Substitutions in an antibody Fv against a Leptospira dehydratase

The target, 4a-hydroxytetrahydrobiopterin dehydratase from Leptospira wolffii: MNNSPRPVTDDELRKELPLGWEVVEASGIKKLRKTYELTKYSSGIDLVIKLAGLADTMDHHPDILLGYRVVKVEIYTHTIEGISALDLQFAIAAEKIHLKE

The starting Fv: VH: QVQLQQWGAGLLKPSETLSLTCAVYGVSIELTYWYWIRQPPGKGLEWIGEIQPEVRKEYNPSLKSRVTISVDTSKNQFSLKLSSVTAADTAVYYCARWGFETRTDPDGYAHIWGQGTMVTVSS VL: DIQMTQSPSSLSASVGDRVTITCRASQSVGYHLNWYQQKPGKAPKLLIYAKKADRSGVPSRFSGSGSGTDFTLTISSLQPEDFATYYCQQDNPGPATFGQGTKLEIK

The site is mostly helical, running from Arg6 to Glu22, Leu54 to Met58 and Ala85 to Glu101. It mixes charged residues such as Glu16 and Lys96 with nonpolar ones such as Pro18 and Ile92. Binder residues carry H: (heavy) or L: (light), numbered sequentially along each chain; unprefixed residues are the target's. Every structure and binding outcome here comes from computation rather than experiment. Each trial modifies the running best, initially the starting Fv.

1. Q: Is any binding penalty predicted from H:p.Arg97Leu with H:p.Thr102Leu? A: Yes, a large one, with no reliable pose. H:Arg97 forms a salt bridge with Glu16 that leucine cannot make, and H:Thr102, in CDR-H3, lies against Glu16 and Leu17. Lost charge pairing or added bulk could be responsible.

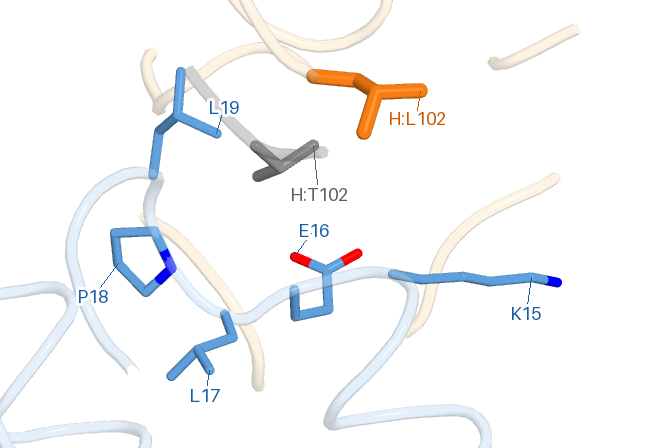
H:p.Thr102Leu, laid onto the earlier pose beside Lys15 to Leu19, with the old side chain gray, the new orange and the target's residues blue. Dashes in these pictures mark polar contacts in a single prediction; the text goes by what most predictions agree on, which may be fewer bonds.

2. Q: Does the variant with H:p.Val55Ser and H:p.Trp98Glu lose or gain predicted affinity? A: It loses affinity. Serine keeps valine's contact with Met58 but drops Gln89. The tryptophan covers Ile92, Glu95 and Lys96, whereas glutamate only pairs with Lys96. The new salt bridge may not repay the lost surface.

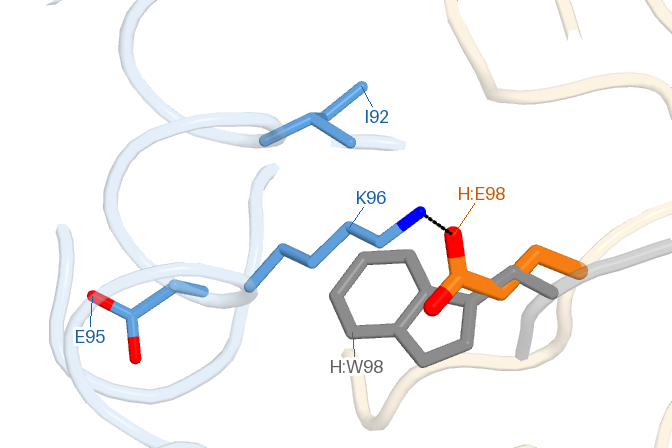
H:p.Trp98Glu with Ile92, Glu95 and Lys96.

3. Q: Is H:p.Thr102Glu with L:p.His32Leu favourable for modelled binding? A: No, strongly unfavourable, and the binder cannot be placed confidently. Glutamate would bring a like charge toward Glu16, while leucine cannot reproduce the hydrogen bond from L:His32 to the Leu99 backbone. Either could matter.

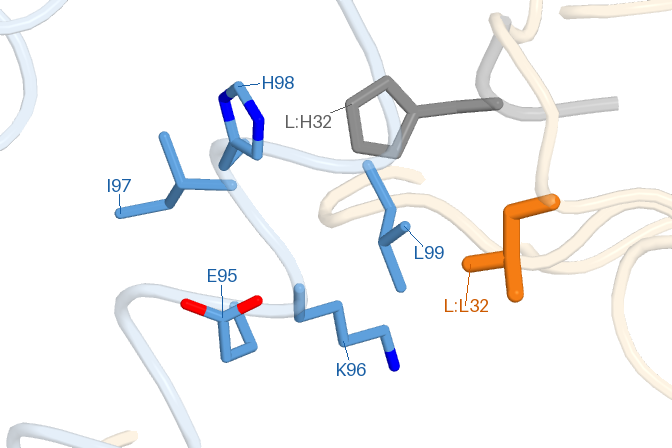
L:p.His32Leu with Glu95 to Leu99.

4. Q: Does H:p.Thr102Gly with L:p.Tyr31Glu reduce predicted affinity? A: Yes, it reduces it. Glycine gives up Glu16 and Leu17 and only grazes Arg14 and Lys15, while the light-chain substitution loses a faint contact with Lys100. Neighbouring contacts from H:Trp98 to Glu95 and H:Glu101 to Leu19 also fade, suggesting a looser CDR-H3.

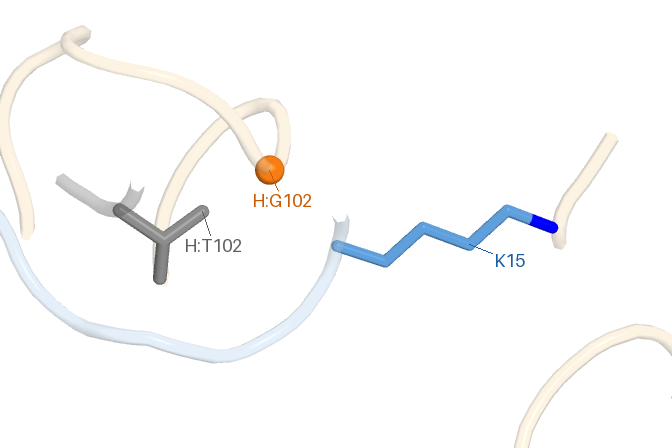
H:p.Thr102Gly near Lys15, with the old binder laid onto the new pose.

5. Q: Do H:p.Arg97Lys and L:p.Asn92Ser carry a predicted binding penalty? A: None, and no bonus either, so the running best stays. Lysine only brushes Glu16, losing the salt bridge. Serine exchanges faint contacts with Lys96 and Ile97 for a hydrogen bond from its backbone to Lys100. These effects may cancel, or both may be minor.

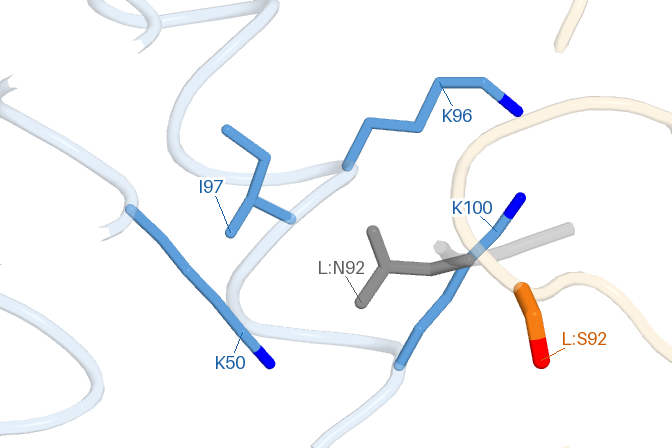
L:p.Asn92Ser with Lys96, Ile97 and Lys100.

6. Q: Is affinity expected to fall or rise with H:p.Tyr33Trp and H:p.Phe100Asn? A: It falls. The larger ring at H:33 keeps Lys96 but loses Ala93. H:Phe100 spans Glu16, Pro18 and Ile92, whereas asparagine reaches only Pro18. H:Trp98 also leaves Ile92 and Glu95, so poorer coverage of this partly nonpolar patch is a plausible cause.

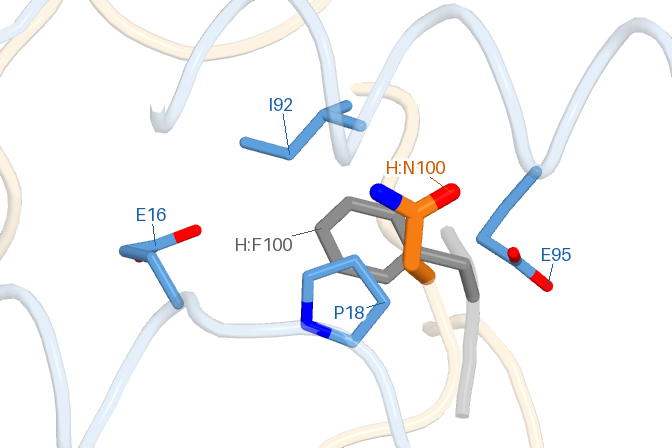
H:p.Phe100Asn with Glu16, Pro18, Ile92 and Glu95.

7. Q: Are H:p.Gln52Leu and H:p.Trp98Glu predicted to favour binding? A: No, the pair is unfavourable. Leucine cannot donate glutamine's hydrogen bond to the Gln89 backbone and makes only glancing contact. Glutamate again pairs with Lys96 while abandoning Ile92 and Glu95. H:Phe100 picks up Glu95 and Lys96 but loses Pro18, apparently a poor substitute for the original arrangement.

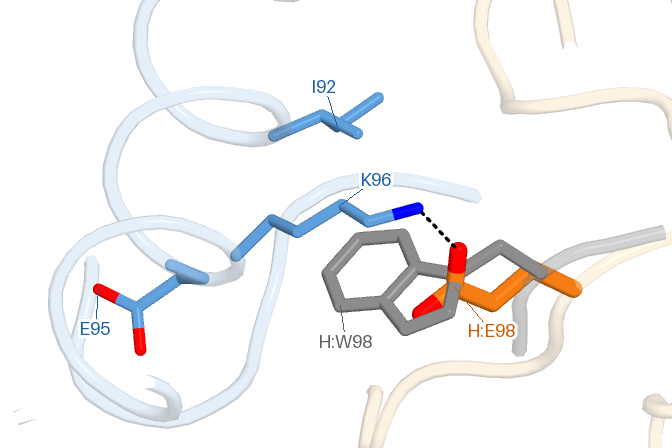
H:p.Trp98Glu beside Ile92, Glu95 and Lys96.

8. Q: Do H:p.Trp98Glu, H:p.Phe100Ile and L:p.Tyr31Asn lower modelled affinity? A: Yes, they lower it. Isoleucine retains Pro18 and Ile92 and swaps Glu16 for Glu95, so it preserves much of the nonpolar contact. Glutamate offers only its Lys96 salt bridge, and asparagine has no lasting target contact. The missing tryptophan is a suspect, though it is not tested alone.

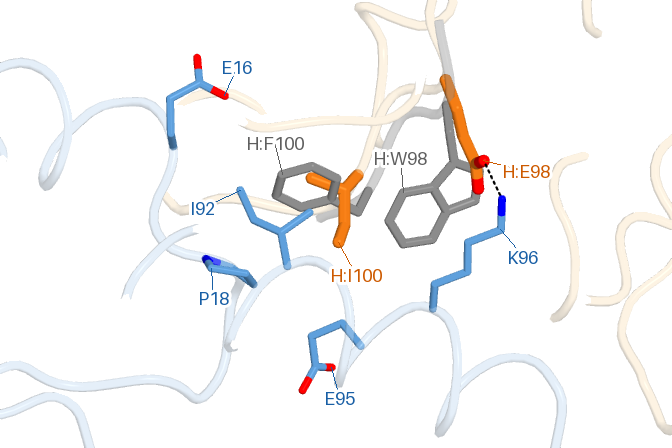
H:p.Phe100Ile and H:p.Trp98Glu with Glu16, Pro18, Ile92, Glu95 and Lys96.

9. Q: Is there a predicted penalty from H:p.Trp98Glu with L:p.Tyr31Asn? A: Yes, a penalty, even with H:Phe100 intact. Glutamate lies along Lys96 and pairs with it, but Ile92 and Glu95 lose the ring. Since L:Tyr31 only skims Lys100, the likelier explanation is that H:98 needs a broad surface more than a complementary charge.

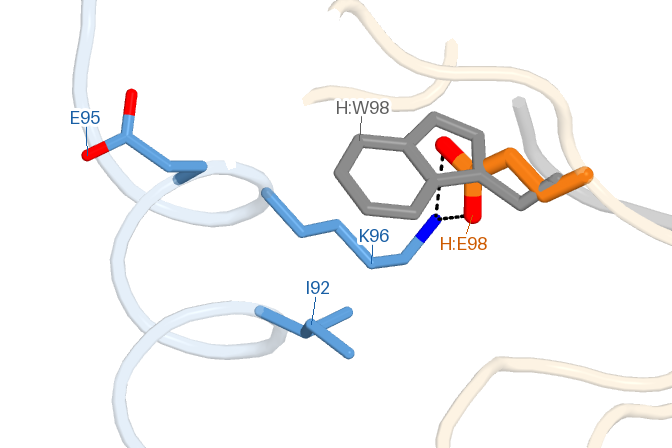
H:p.Trp98Glu against Ile92, Glu95 and Lys96.

10. Q: Does predicted affinity drop or grow with H:p.Tyr33Glu, H:p.Thr102Tyr and L:p.His32Ser? A: It drops sharply, and no trustworthy pose emerges. The variant removes the ring over Ala93 and Lys96, shortens the side chain that holds Leu99, and adds bulk beside Glu16 and Leu17. Their contributions cannot be separated.

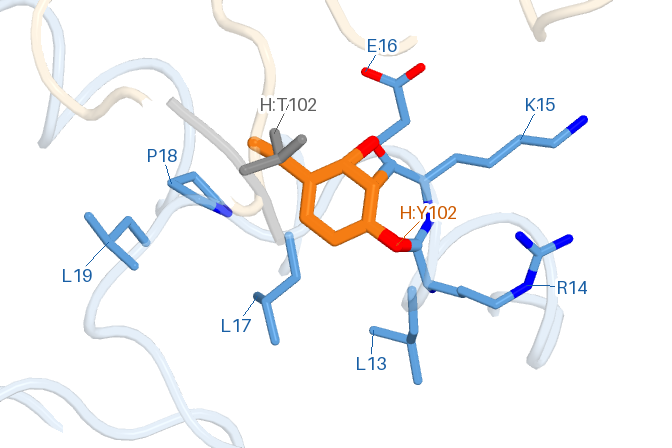
H:p.Thr102Tyr with Leu13 to Leu19.

11. Q: Is H:p.Thr102Tyr with H:p.Thr104Glu a favourable change for predicted binding? A: No, very unfavourable, again without a dependable pose. H:Thr104 has only fleeting contact with Arg14 and Lys15, whose charges should suit glutamate. Suspicion therefore falls on tyrosine, which may be too large for the space beside Glu16 and Leu17.

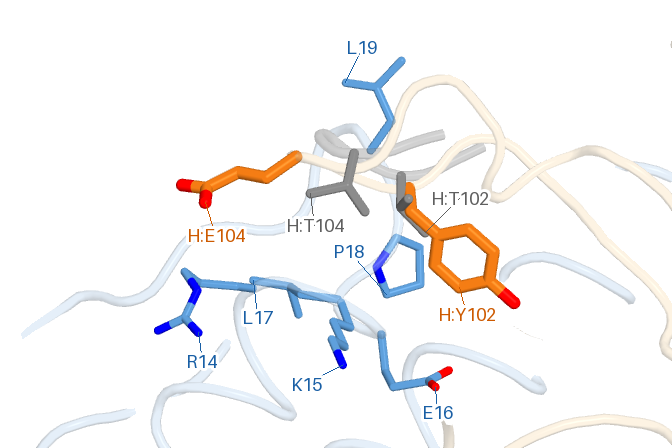
H:p.Thr102Tyr and H:p.Thr104Glu with Arg14 to Leu19.

12. Q: Do H:p.Leu31Tyr and H:p.Pro53Tyr reduce computed affinity? A: No, they raise it, and both enter the running best. In CDR-H1, H:Tyr31 keeps leucine's contacts with Glu12, Glu16 and Leu88, adds Ala85 and Ile92, and hydrogen-bonds to Arg6 and Glu12. A ring with a polar tip seems to suit this mixed surface. H:Tyr53 simply retains the backbone hydrogen bond to Gln89, so the contacts point to H:31, although neither substitution is isolated.

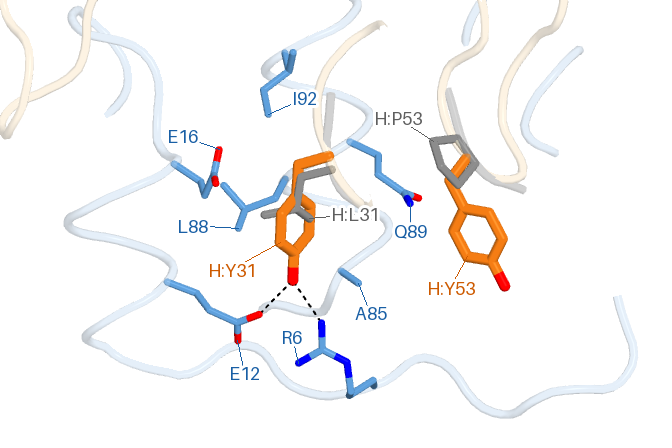
H:p.Leu31Tyr and H:p.Pro53Tyr with Arg6, Glu12, Glu16, Ala85, Leu88, Gln89 and Ile92.

13. Q: Is any binding penalty expected from H:p.Thr102Gln with L:p.Asp91Ser? A: Yes, a severe one, leaving the pose unresolved. In the running best, H:Thr102 rests against Lys15 and Glu16, while L:Asp91 pairs with Lys96 and contacts Lys100. Serine removes that charge, and glutamine is another enlargement at H:102. Both may contribute.

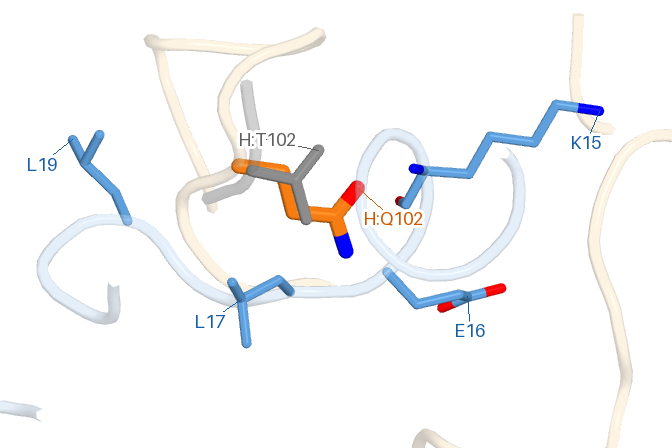
H:p.Thr102Gln with Lys15, Glu16, Leu17 and Leu19.

14. Q: Does the variant with H:p.Glu30Asp, L:p.Asn92Lys and L:p.Gly94Asp lose or gain modelled affinity? A: It gains affinity and becomes the running best. The shorter H:Asp30 keeps the Arg6 salt bridge and the backbone bond to Gln89, and in this model sits clear of the like-charged Glu12. L:Lys92 bonds to Lys100 through its own backbone, replacing asparagine's contacts there. L:Asp94 forms a salt bridge with Lys100 where glycine offered nothing steady. Better charge matching may explain the joint gain.

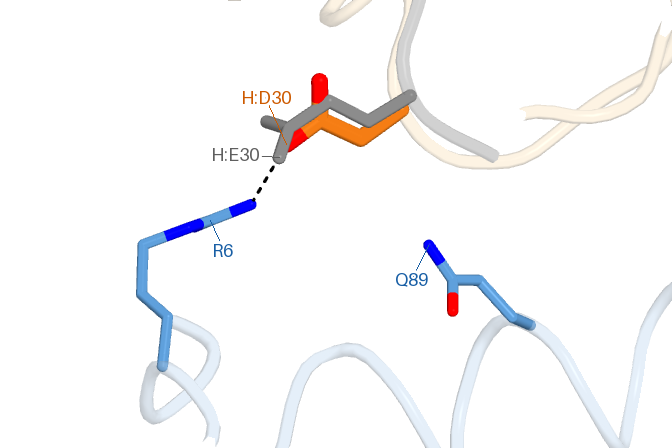
H:p.Glu30Asp with Arg6 and Gln89.

15. Q: Is H:p.Arg103Asn with L:p.Tyr49Phe predicted to be favourable for binding? A: No, unfavourable. H:Arg103 now lies along Arg14 and Leu19 and hydrogen-bonds to the backbones of Arg14 and Trp21; the shorter asparagine merely grazes Leu19. H:Thr102 also loses Lys15. The framework phenylalanine makes firmer contact with Leu99, so the loss probably arises in CDR-H3.

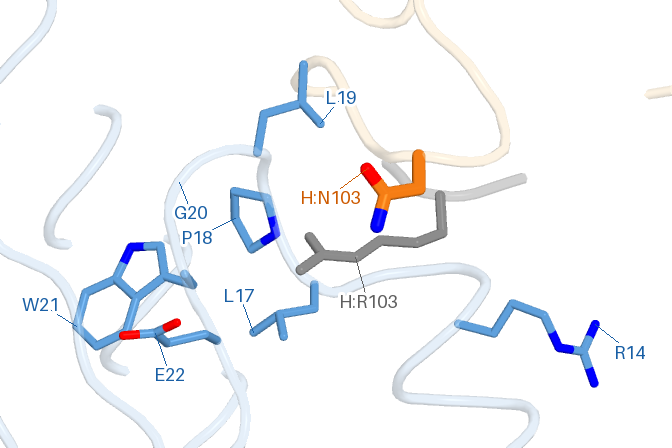
H:p.Arg103Asn with Arg14 and Leu17 to Glu22.

16. Q: Do H:p.Tyr33Asp, H:p.Phe100Leu and L:p.Tyr49Gln reduce predicted affinity? A: Yes, greatly. Aspartate gains a salt bridge with Lys96 but loses Ile92. Leucine keeps Pro18, Ile92 and Glu95 but loses Lys96, and glutamine no longer brushes Leu99. Elsewhere, H:Arg97 parts from Glu16 and H:Arg103 from Arg14. Removing these rings together may unsettle the wider interface.

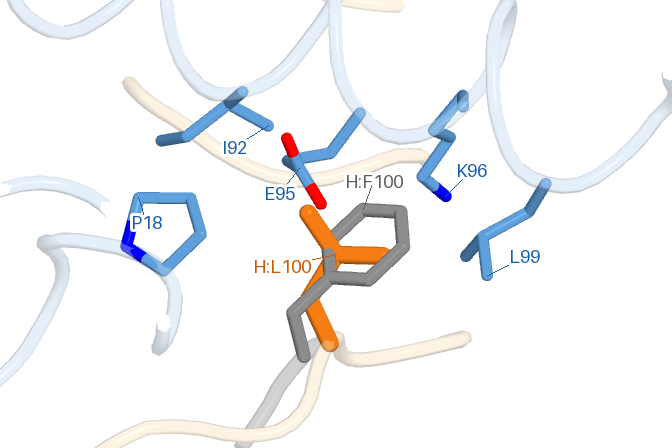
H:p.Phe100Leu with Pro18, Ile92, Glu95, Lys96 and Leu99.

17. Q: Do H:p.Arg56Leu and H:p.Pro106Ala bring a predicted binding penalty? A: None; they bring a bonus, and both are kept. In CDR-H2, H:Arg56 sits near the like-charged Lys96, whereas leucine nestles against Leu54, Thr57 and Met58. H:Tyr53 also settles against Leu86 and Gln89, while H:Val55 leaves Met58 and Gln89. Alanine only gives up a faint contact with Leu19. Trading repulsion for nonpolar contact is the likely reason, though the pair is not separated.

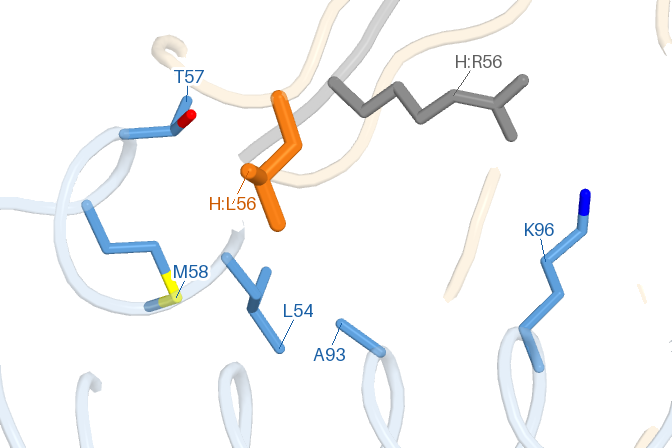
H:p.Arg56Leu with Leu54, Thr57, Met58, Ala93 and Lys96.

The overall best combines the substitutions from trials 12, 14 and 17. It is predicted to bind far better than the starting Fv, with a confidently modelled interface.

Its sequence: VH: QVQLQQWGAGLLKPSETLSLTCAVYGVSIDYTYWYWIRQPPGKGLEWIGEIQYEVLKEYNPSLKSRVTISVDTSKNQFSLKLSSVTAADTAVYYCARWGFETRTDADGYAHIWGQGTMVTVSS VL: DIQMTQSPSSLSASVGDRVTITCRASQSVGYHLNWYQQKPGKAPKLLIYAKKADRSGVPSRFSGSGSGTDFTLTISSLQPEDFATYYCQQDKPDPATFGQGTKLEIK

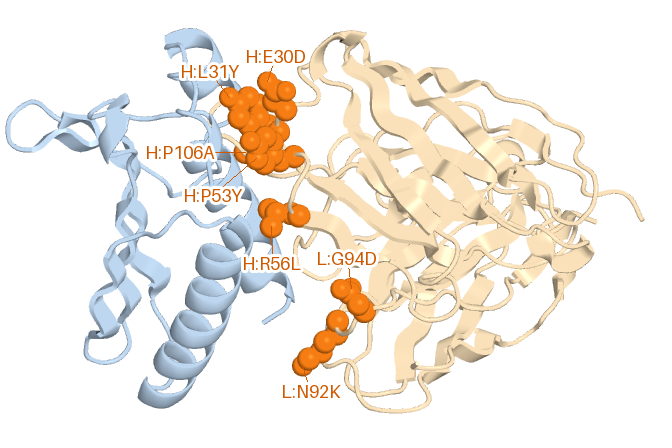
The whole final complex, with the target pale blue, the binder pale orange and side chains that differ from the start as orange spheres.

The predictions favour an aromatic core against the helix from Ala85 to Lys100. That means tyrosine at H:31, with its hydroxyl toward Arg6 and Glu12, and the existing H:Tyr33, H:Trp98 and H:Phe100, which together cover Pro18, Ile92, Ala93, Lys96 and Leu99. Alongside, they favour a nonpolar side chain at H:56 for Leu54 and Met58, with H:Tyr53 against Leu86 and H:Gln52 bonded to the Gln89 backbone.

Acidic residues fit where they meet target bases without displacing a ring: H:Asp30 with Arg6 (though Glu12 is close again in the final model), H:Glu50 with Lys96, and L:Asp94 with Lys100. H:Glu101 holds Leu19 through a backbone hydrogen bond. The predictions also favour keeping the small threonine at H:102 and the long arginine at H:103.

They argue against trading the rings at H:33 or H:98 for acids, placing a positive charge near Lys96, and enlarging H:102, since every variant with a larger residue there lacks a reliable pose. Substitutions always come in groups here, so each single-position preference remains an inference.